# Fitting a minibinder to a CopG-family protein

The site on this target, a CopG-family ribbon-helix-helix protein from a Chloroflexota bacterium, poses a problem of mixed chemistry. Its helices present leucines, valines and aromatic rings interspersed with glutamines and arginines, so a binder must cover a greasy surface while leaving polar groups access to water or a partner. The binder here has 67 residues in three helices.

Target sequence: MTQTRQQDVSDEGAGAEKRLPRSIRFSDREWARLETVAVMRGMTAGELVRAAVLAAVGEPSTTADPGRTLVPLIEQTFRYVHILATATRNRMQEEGRAEELEGLIRSARELQRELQKRPTD

Starting binder: SEEFIEKVKKEIKKAIDKAKNAENILDAVEALLLLRKIIADNFGEDSEEAKEAIERIDEKIAELISQ

Structure prediction before any mutation:
């Protein structure tokens, strides 16, 4: 059984409070879950632990890096596809291209089925 | 690890670019399927957060291809 010992990465740049290393023990399973959640949010597990603890004591972090989170990237993808699909559907309906629109939808449905099948089991 | 985060982030940005350049519903579904594959490949079946993300992606695809 492997145990995550300590993280000692603490030296940040000038102009901010110095962060000193602290030690907390996690099981391998706990740390793996933290890493999974952290990656979904675009941060390291250590950053997630720090943010969660500071939030719990009422001191939310002011050093968030929005460019590192994955959830906003996923939501951004959803926004682009929603805008495009709505506009294209409306335009094709206004132009009387219902058969073409239905053909595209059928192709998309077939692609989804094809890519979600497993070739071998 | 920061290397893993940056890898996944770069892959997701490919799906964003595909969505930005989509010209029709099929292109949009392709972008969502790419995103779905990136999540599944990097996190697999062992993550509840990944399963939730995949479920949301599947719901969005269903919305796009249903009237």
């Amino acid at each position: 059984m492997t145990q995550t010992r300590q993280q000692d990465v603490s030296d940040e740049g000038a102009g901010a409070e110095k962060r000193l290393p602290r030690s907390i023990r996690f099981s391998d399973r706990e740390w793996a879950r933290l890493e999974t959640v952290a990656v979904m949010r675009g941060m390291t597990a250590g950053e997630l632990v720090r943010a969660a603890v500071l939030a719990a004591v009422g001191e939310p972090s002011t050093t968030a890096d929005p460019g590192r989170t994955l959830v906003p990237l996923i939501e951004q993808t959803f926004r682009y596809v929603h805008i495009l699909a709505t506009a294209t559907r409306n335009r094709m309906q206004e132009e009387g291209r219902a058969e073409e629109l239905e053909g595209l939808i059928r192709s998309a449905r077939e692609l989804q089925r094809e890519l979600q099948k497993r070739p071998t089991d | 690890s920061e290397e893993f985060i940056e890898k996944v982030k770069k892959e997701i940005k490919k799906a964003i670019d595909k969505a930005k350049n989509a010209e029709n519903i099929l292109d949009a579904v392709e972008a969502l399927l790419l995103l779905r594959k990136i999540i599944a490949d990097n996190f697999g079946e062992d993550s509840e957060e990944a399963k939730e993300a995949i479920e949301r992606i599947d719901e969005k695809i269903a919305e796009l291809i249903s009237q």

Nothing here is measured: the structures are computed, and every verdict on binding is a prediction drawn from a modeled interface. All mutations are in the binder. Each candidate is compared with the parent sequence, the best design so far, and its mutations carry forward only where stated.

## Helix ends and the first loop

Problem 1. What does changing glutamate 2 to phenylalanine do?

Solution. It is predicted to be tolerated, with no gain. Glu2, at the start of binder helix 1, only grazes the target's Arg68, so there may be little to lose. The candidate cannot be placed reliably, leaving the ring's contacts unknown.

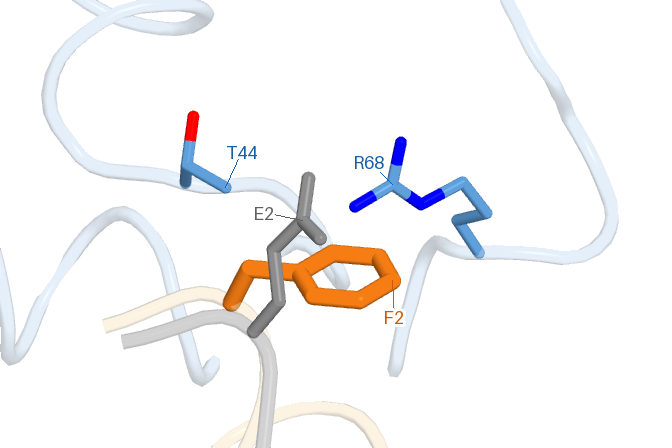
Glutamate 2 (gray) to phenylalanine (orange), overlaid on the parent's pose beside target Thr44 and Arg68 (blue). Throughout, dashed lines are the polar contacts of just the one model drawn; some don't hold up in repeat predictions, and the text doesn't count them.

Problem 2. How does leucine 26 to methionine fare?

Solution. It scores below the parent sequence. Leu26, early in binder helix 2, rests against target Ser107 and Ala108. Flexible methionine may fill this spot less snugly than branched leucine, though there is no dependable model of the complex to confirm it.

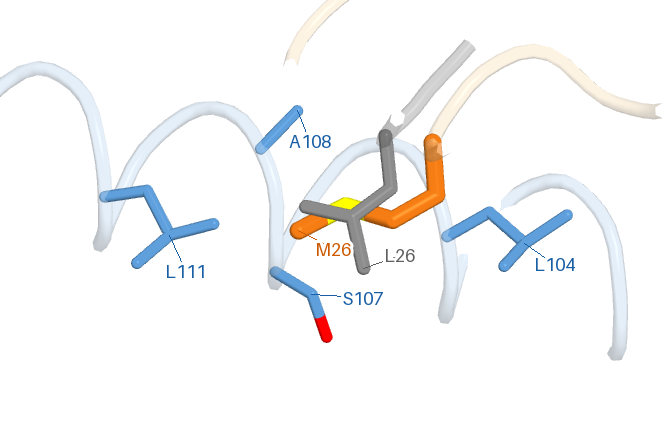
Leucine 26 to methionine, with target Leu104, Ser107, Ala108 and Leu111.

Problem 3. What follows from lysine 60 to tyrosine with glutamate 63 to aspartate?

Solution. The pair is expected to reduce affinity. In binder helix 3, Lys60 lies against target Val81, while Glu63 skims target His82 and Arg89. One mutation trades a flexible cation for a ring and the other shortens an acid. The resulting pose is uncertain, and neither can be blamed alone.

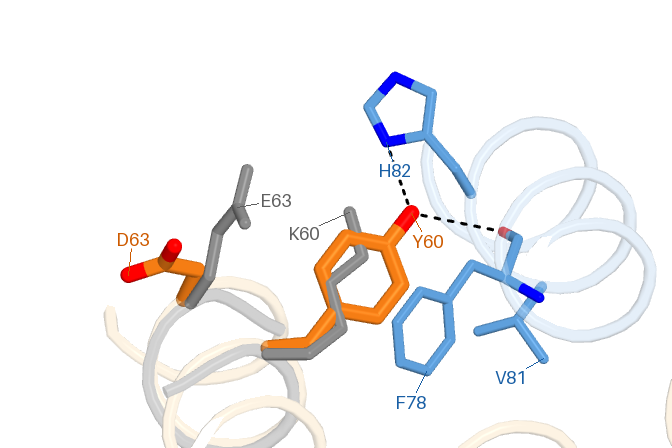
Lysine 60 to tyrosine and glutamate 63 to aspartate, with target Phe78, Val81 and His82.

Problem 4. What about glutamate 63 to arginine?

Solution. This candidate scores level with the parent sequence. Its placement is unresolved, but tolerance of a charge reversal suggests that the binder's faint contact here with target His82 and Arg89 matters little.

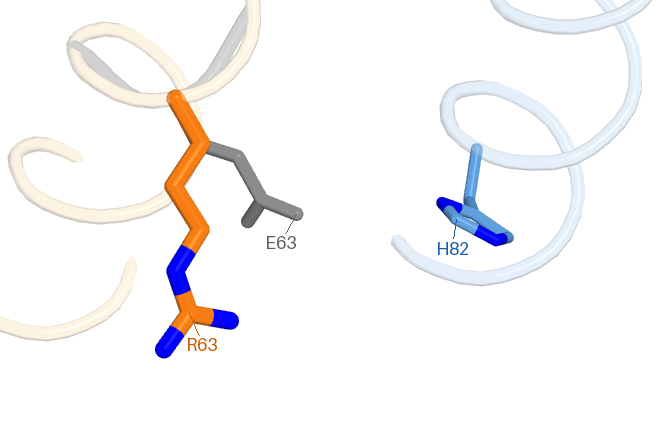
Glutamate 63 to arginine, beside target His82.

Problem 5. How do lysine 20 to tyrosine and alanine 22 to asparagine fare together?

Solution. They bring a predicted loss. Binder Lys20, late in helix 1, leans on target Tyr80, and Ala22 in the following loop meets target Leu84. Polar asparagine may suit that leucine poorly, but the mutations are not separated and their new contacts are unknown.

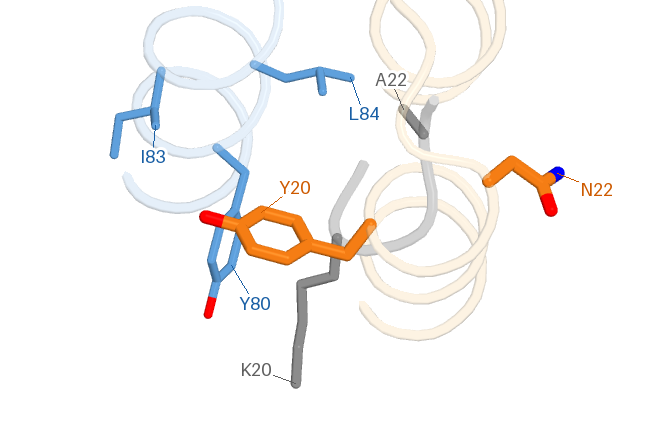
Lysine 20 to tyrosine and alanine 22 to asparagine, overlaid on the parent's pose near target Tyr80, Ile83 and Leu84.

## The faces of helices 1 and 3

Problem 6. What comes of isoleucine 5 to tyrosine with alanine 53 to asparagine?

Solution. The candidate is expected to be a much stronger binder, and both mutations carry forward. In helix 1, Ile5 touches target Val39, Gly42 and Met43. Tyr5 instead lies along target Arg68, Thr69 and Leu70 and hydrogen-bonds to the target backbone at Gly67 and Arg68, while binder Lys9 gives up its bond to that glycine. In helix 3, Ala53 hardly reaches target Met40, whereas Asn53 meets target Ile74. A ring with a polar tip plausibly suits a spot offering both leucine and exposed backbone, although the gain belongs to the pair.

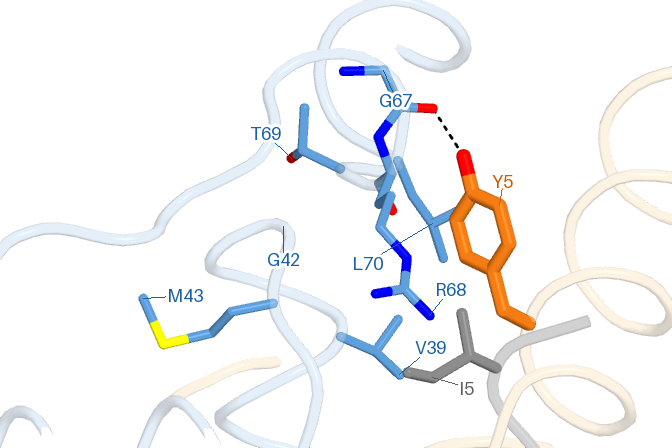
Isoleucine 5 to tyrosine, with target Val39, Gly42, Met43 and Gly67 through Leu70.

Problem 7. What happens with isoleucine 16 to phenylalanine and glutamine 67 to phenylalanine?

Solution. The combination is predicted to be damaging. Phe16 in helix 1 keeps isoleucine's contacts with target Leu73, Gln76 and Tyr80 and adds Thr77. The binder's last residue exchanges a backbone hydrogen bond to target Arg89 for contact with target Leu101 and Ile105. Binder Tyr5 also loses its bond to target Gly67, so the added bulk may disturb the fit elsewhere.

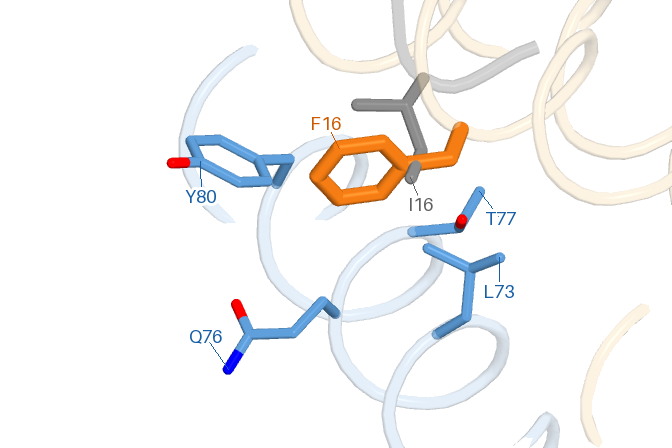
Isoleucine 16 to phenylalanine, with target Leu73, Gln76, Thr77 and Tyr80.

Problem 8. Where does glutamate 49 to aspartate leave the design?

Solution. Predicted affinity is essentially unchanged. The shorter acid in helix 3 still touches target Met40 and gains a salt bridge to target Arg41. Binder Leu64 loses its backbone hydrogen bond to target Arg89, which may offset that.

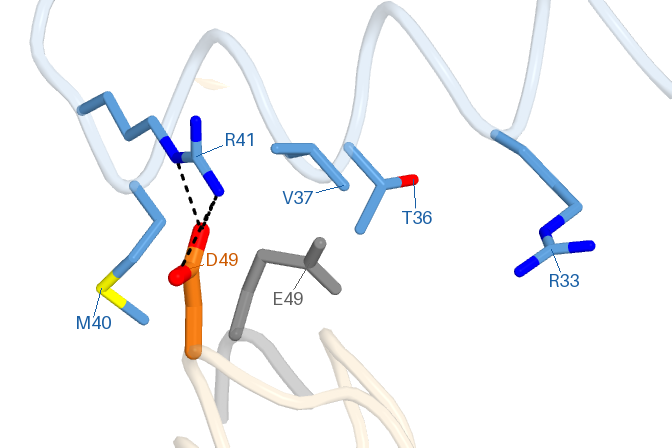
Glutamate 49 to aspartate, with target Arg33, Val37, Met40 and Arg41.

Problem 9. What is the effect of isoleucine 16 to leucine with glutamate 23 to lysine?

Solution. They are expected to enhance affinity, and both join the parent sequence. Leu16 trades target Leu73 for Thr77 while keeping Gln76 and Tyr80. Binder Lys13 picks up that leucine, and binder Lys60 hydrogen-bonds to target His82. In the loop, Glu23 brushes target Thr88 and Arg91, and Lys23 only the threonine. Leucine's different branching may seat the helix better, but the charge reversal could also contribute.

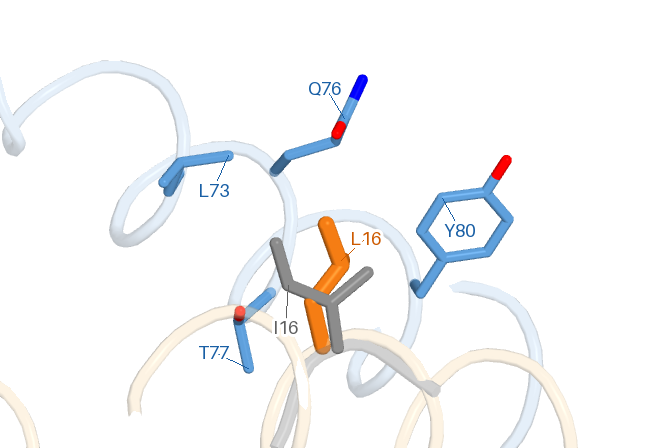
Isoleucine 16 to leucine, with target Leu73, Gln76, Thr77 and Tyr80.

Problem 10. How does a candidate with leucine 16 to valine and leucine 64 to threonine compare?

Solution. It scores about even with the parent sequence. Val16 releases target Thr77 and regains Leu73. In helix 3, Leu64 rests on target Ala85, while Thr64 meets target Val81 and makes a backbone hydrogen bond to Arg89. The smaller side chains seem to exchange contacts of similar total worth.

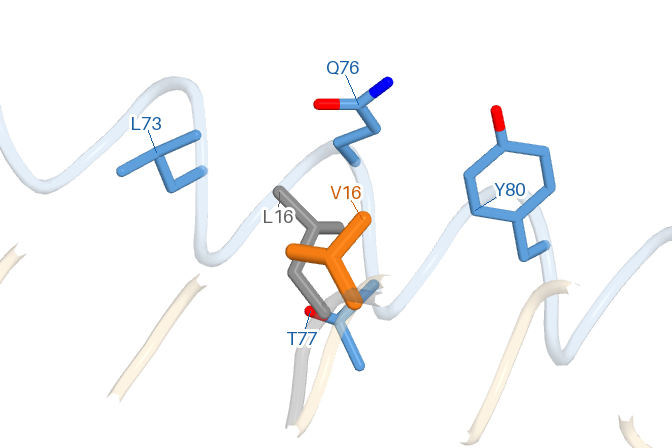
Leucine 16 to valine, with target Leu73, Gln76, Thr77 and Tyr80.

## Helices 1 and 2 and their loops

Problem 11. What does alanine 28 to serine do?

Solution. It yields a predicted gain and is kept. Both side chains sit against target Val81 from binder helix 2. Serine adds a hydroxyl with little bulk, but no new hydrogen bond to the target appears, so the contacts do not explain the result.

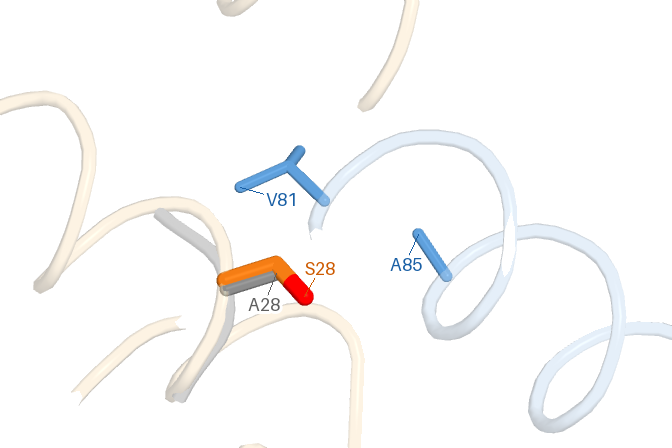
Alanine 28 to serine, with target Val81 and Ala85.

Problem 12. What results from alanine 19 to leucine with arginine 36 to lysine?

Solution. The candidate scores far below the parent sequence. Ala19 in helix 1 only skirts target Thr77, Tyr80, Val81 and Leu84, whereas Leu19 presses on target Val81, Leu84 and Ala85. In helix 2, Lys36 retains little of arginine's contact with target Gln116. Binder Glu2 and Tyr5 lose their polar links to target Arg68, suggesting that bulk at position 19 may shift helix 1.

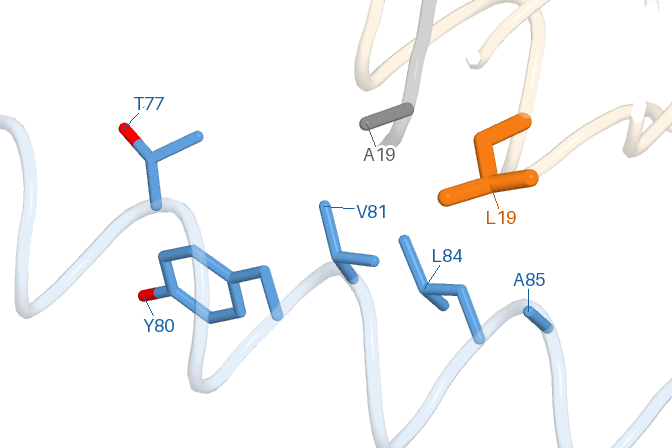
Alanine 19 to leucine, with target Thr77, Tyr80, Val81, Leu84 and Ala85.

Problem 13. How does leucine 16 to methionine fare?

Solution. A weaker binder is expected. Met16 adds target Leu73 to leucine's contacts with Gln76, Thr77 and Tyr80, but binder Ile12 leaves target Ile74 and binder Lys60 loses its hydrogen bond to target His82. The longer reach apparently costs more elsewhere than it earns locally.

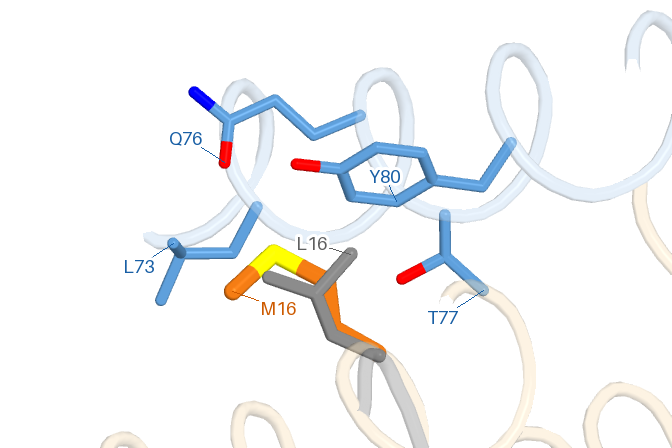
Leucine 16 to methionine, with target Leu73, Gln76, Thr77 and Tyr80.

Problem 14. What about glutamate 2 to alanine with glutamate 45 to lysine?

Solution. The pair is predicted to be tolerated, without benefit. Ala2 forfeits the salt bridge that Glu2 now makes with target Arg68, and binder loop position 45 has no lasting target contact either way. The bridge seems dispensable, as salt bridges competing with water often are.

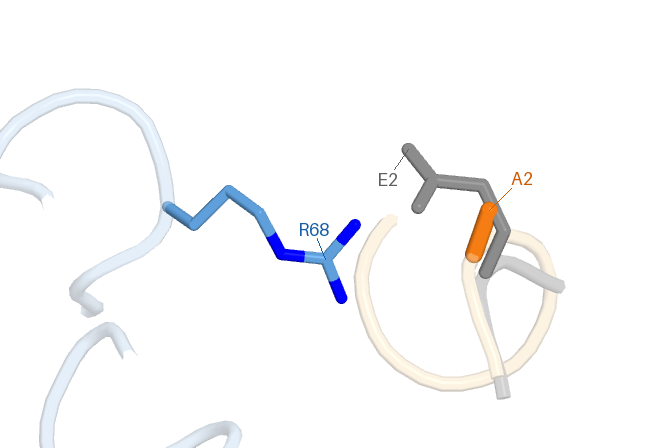
Glutamate 2 to alanine, beside target Arg68.

Problem 15. What follows from alanine 15 to methionine with asparagine 24 to glutamate?

Solution. The predicted loss is large. Ala15 in helix 1 scarcely reaches target Thr77, and Asn24 in the binder's loop lies against target Leu104. Crowding at the first position or a charge beside leucine at the second could be responsible, but without a trustworthy pose both remain guesses.

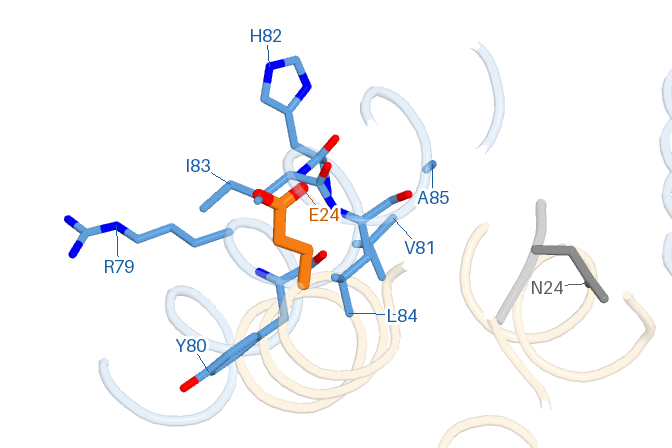
Asparagine 24 to glutamate, overlaid on the parent's pose, with target Arg79 through Ala85.

## Across the three helices

Problem 16. What comes of glutamate 30 to lysine with isoleucine 61 to valine?

Solution. They are predicted to be advantageous, and both carry forward. Position 30 in helix 2 still touches target Leu111, and position 61 in helix 3 still touches target Gln112. Binder Ile65 gains target Ala108, while binder Glu2 and Tyr5 release target Arg68 and binder Leu33 leaves target Gln112. Smaller valine might let helix 3 settle closer, though these contacts offer no clear explanation.

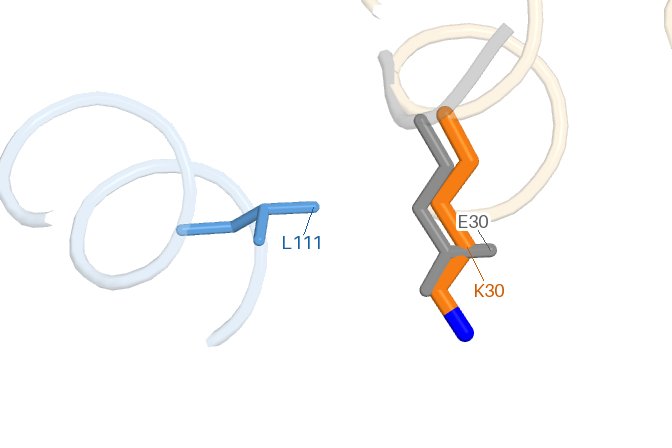
Glutamate 30 to lysine, beside target Leu111.

Problem 17. How do alanine 19 to phenylalanine and glutamate 49 to glutamine fare?

Solution. They are expected to reduce affinity sharply. Ala19 now nestles against target Thr77, whereas Phe19 merely grazes target Leu84. Gln49 loses glutamate's contact with target Met40. The ring may be too large for alanine's space, although removing the charge could matter too.

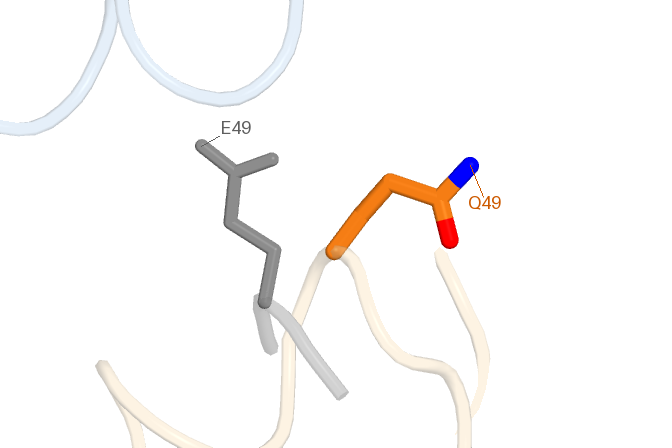
Glutamate 49 to glutamine, with the parent overlaid on the candidate's pose and no target residue near enough to draw.

Problem 18. What is the effect of tyrosine 5 to valine with alanine 19 to isoleucine?

Solution. The candidate is expected to be a far weaker binder. Tyr5 at this stage spans target Arg41, Gly42, Pro66, Gly67 and Leu70, while Val5 just brushes target Val39. Ile19 extends beyond target Thr77 to Tyr80 and Val81, but binder Ser28 loses that valine and binder Lys60 loses target His82. Both lost coverage and crowding are plausible causes.

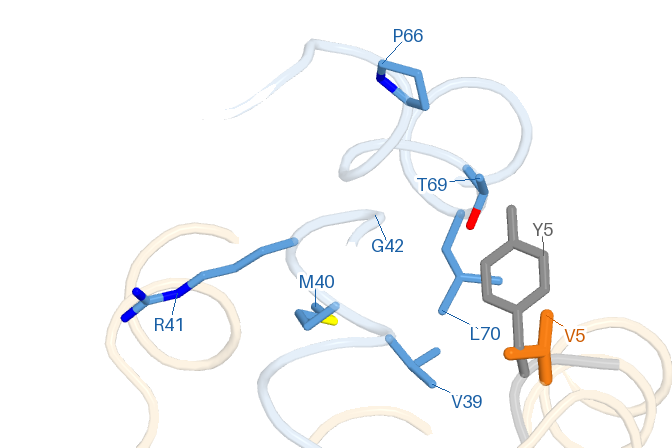
Tyrosine 5 to valine, with target Val39, Arg41, Gly42, Pro66 and Leu70.

## The whole interface

The best design is the candidate from Problem 16, which scores far above the start and has a confidently modeled interface. Its new residues are Tyr5, Leu16, Lys23, Ser28, Lys30, Asn53 and Val61.

Final binder: SEEFYEKVKKEIKKALDKAKNAKNILDSVKALLLLRKIIADNFGEDSEEAKENIERIDEKVAELISQ

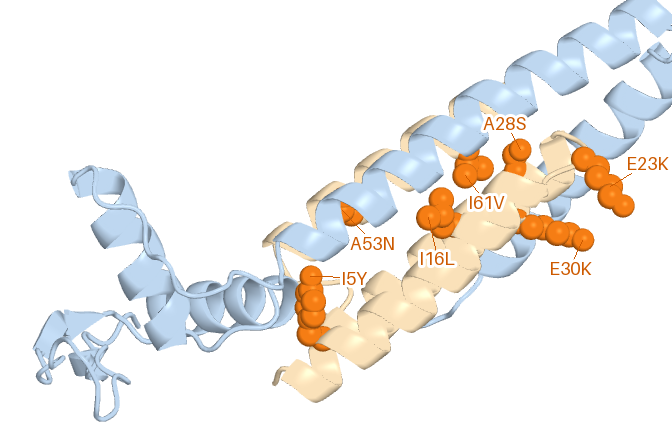
The final complex, with the target pale blue, the binder pale orange and the side chains that differ from the start as orange spheres.

The predictions favor a hydrophobic face with polar partners alongside. Binder Val8, Ile12, Leu32 and Leu35 cover the target helix from Leu70 to Val81, while binder Ile25, Leu26, Val29 and Leu33 cover target Leu104 to Leu115. Of these, only Leu26 is varied, and it outscores methionine. Binder Arg56 pairs with target Glu75, and binder Lys60 hydrogen-bonds to target His82.

On the binder, the models prefer tyrosine at 5, a medium-sized branched side chain at 16, serine at 28, and alanine at 15 and 19. Most of these preferences rest on paired mutations, and only serine's gain is isolated. The predictions argue against methionine at 16 or 26 and, above all, against bulk at 19, where leucine, phenylalanine and isoleucine each appear in a candidate with a large predicted loss.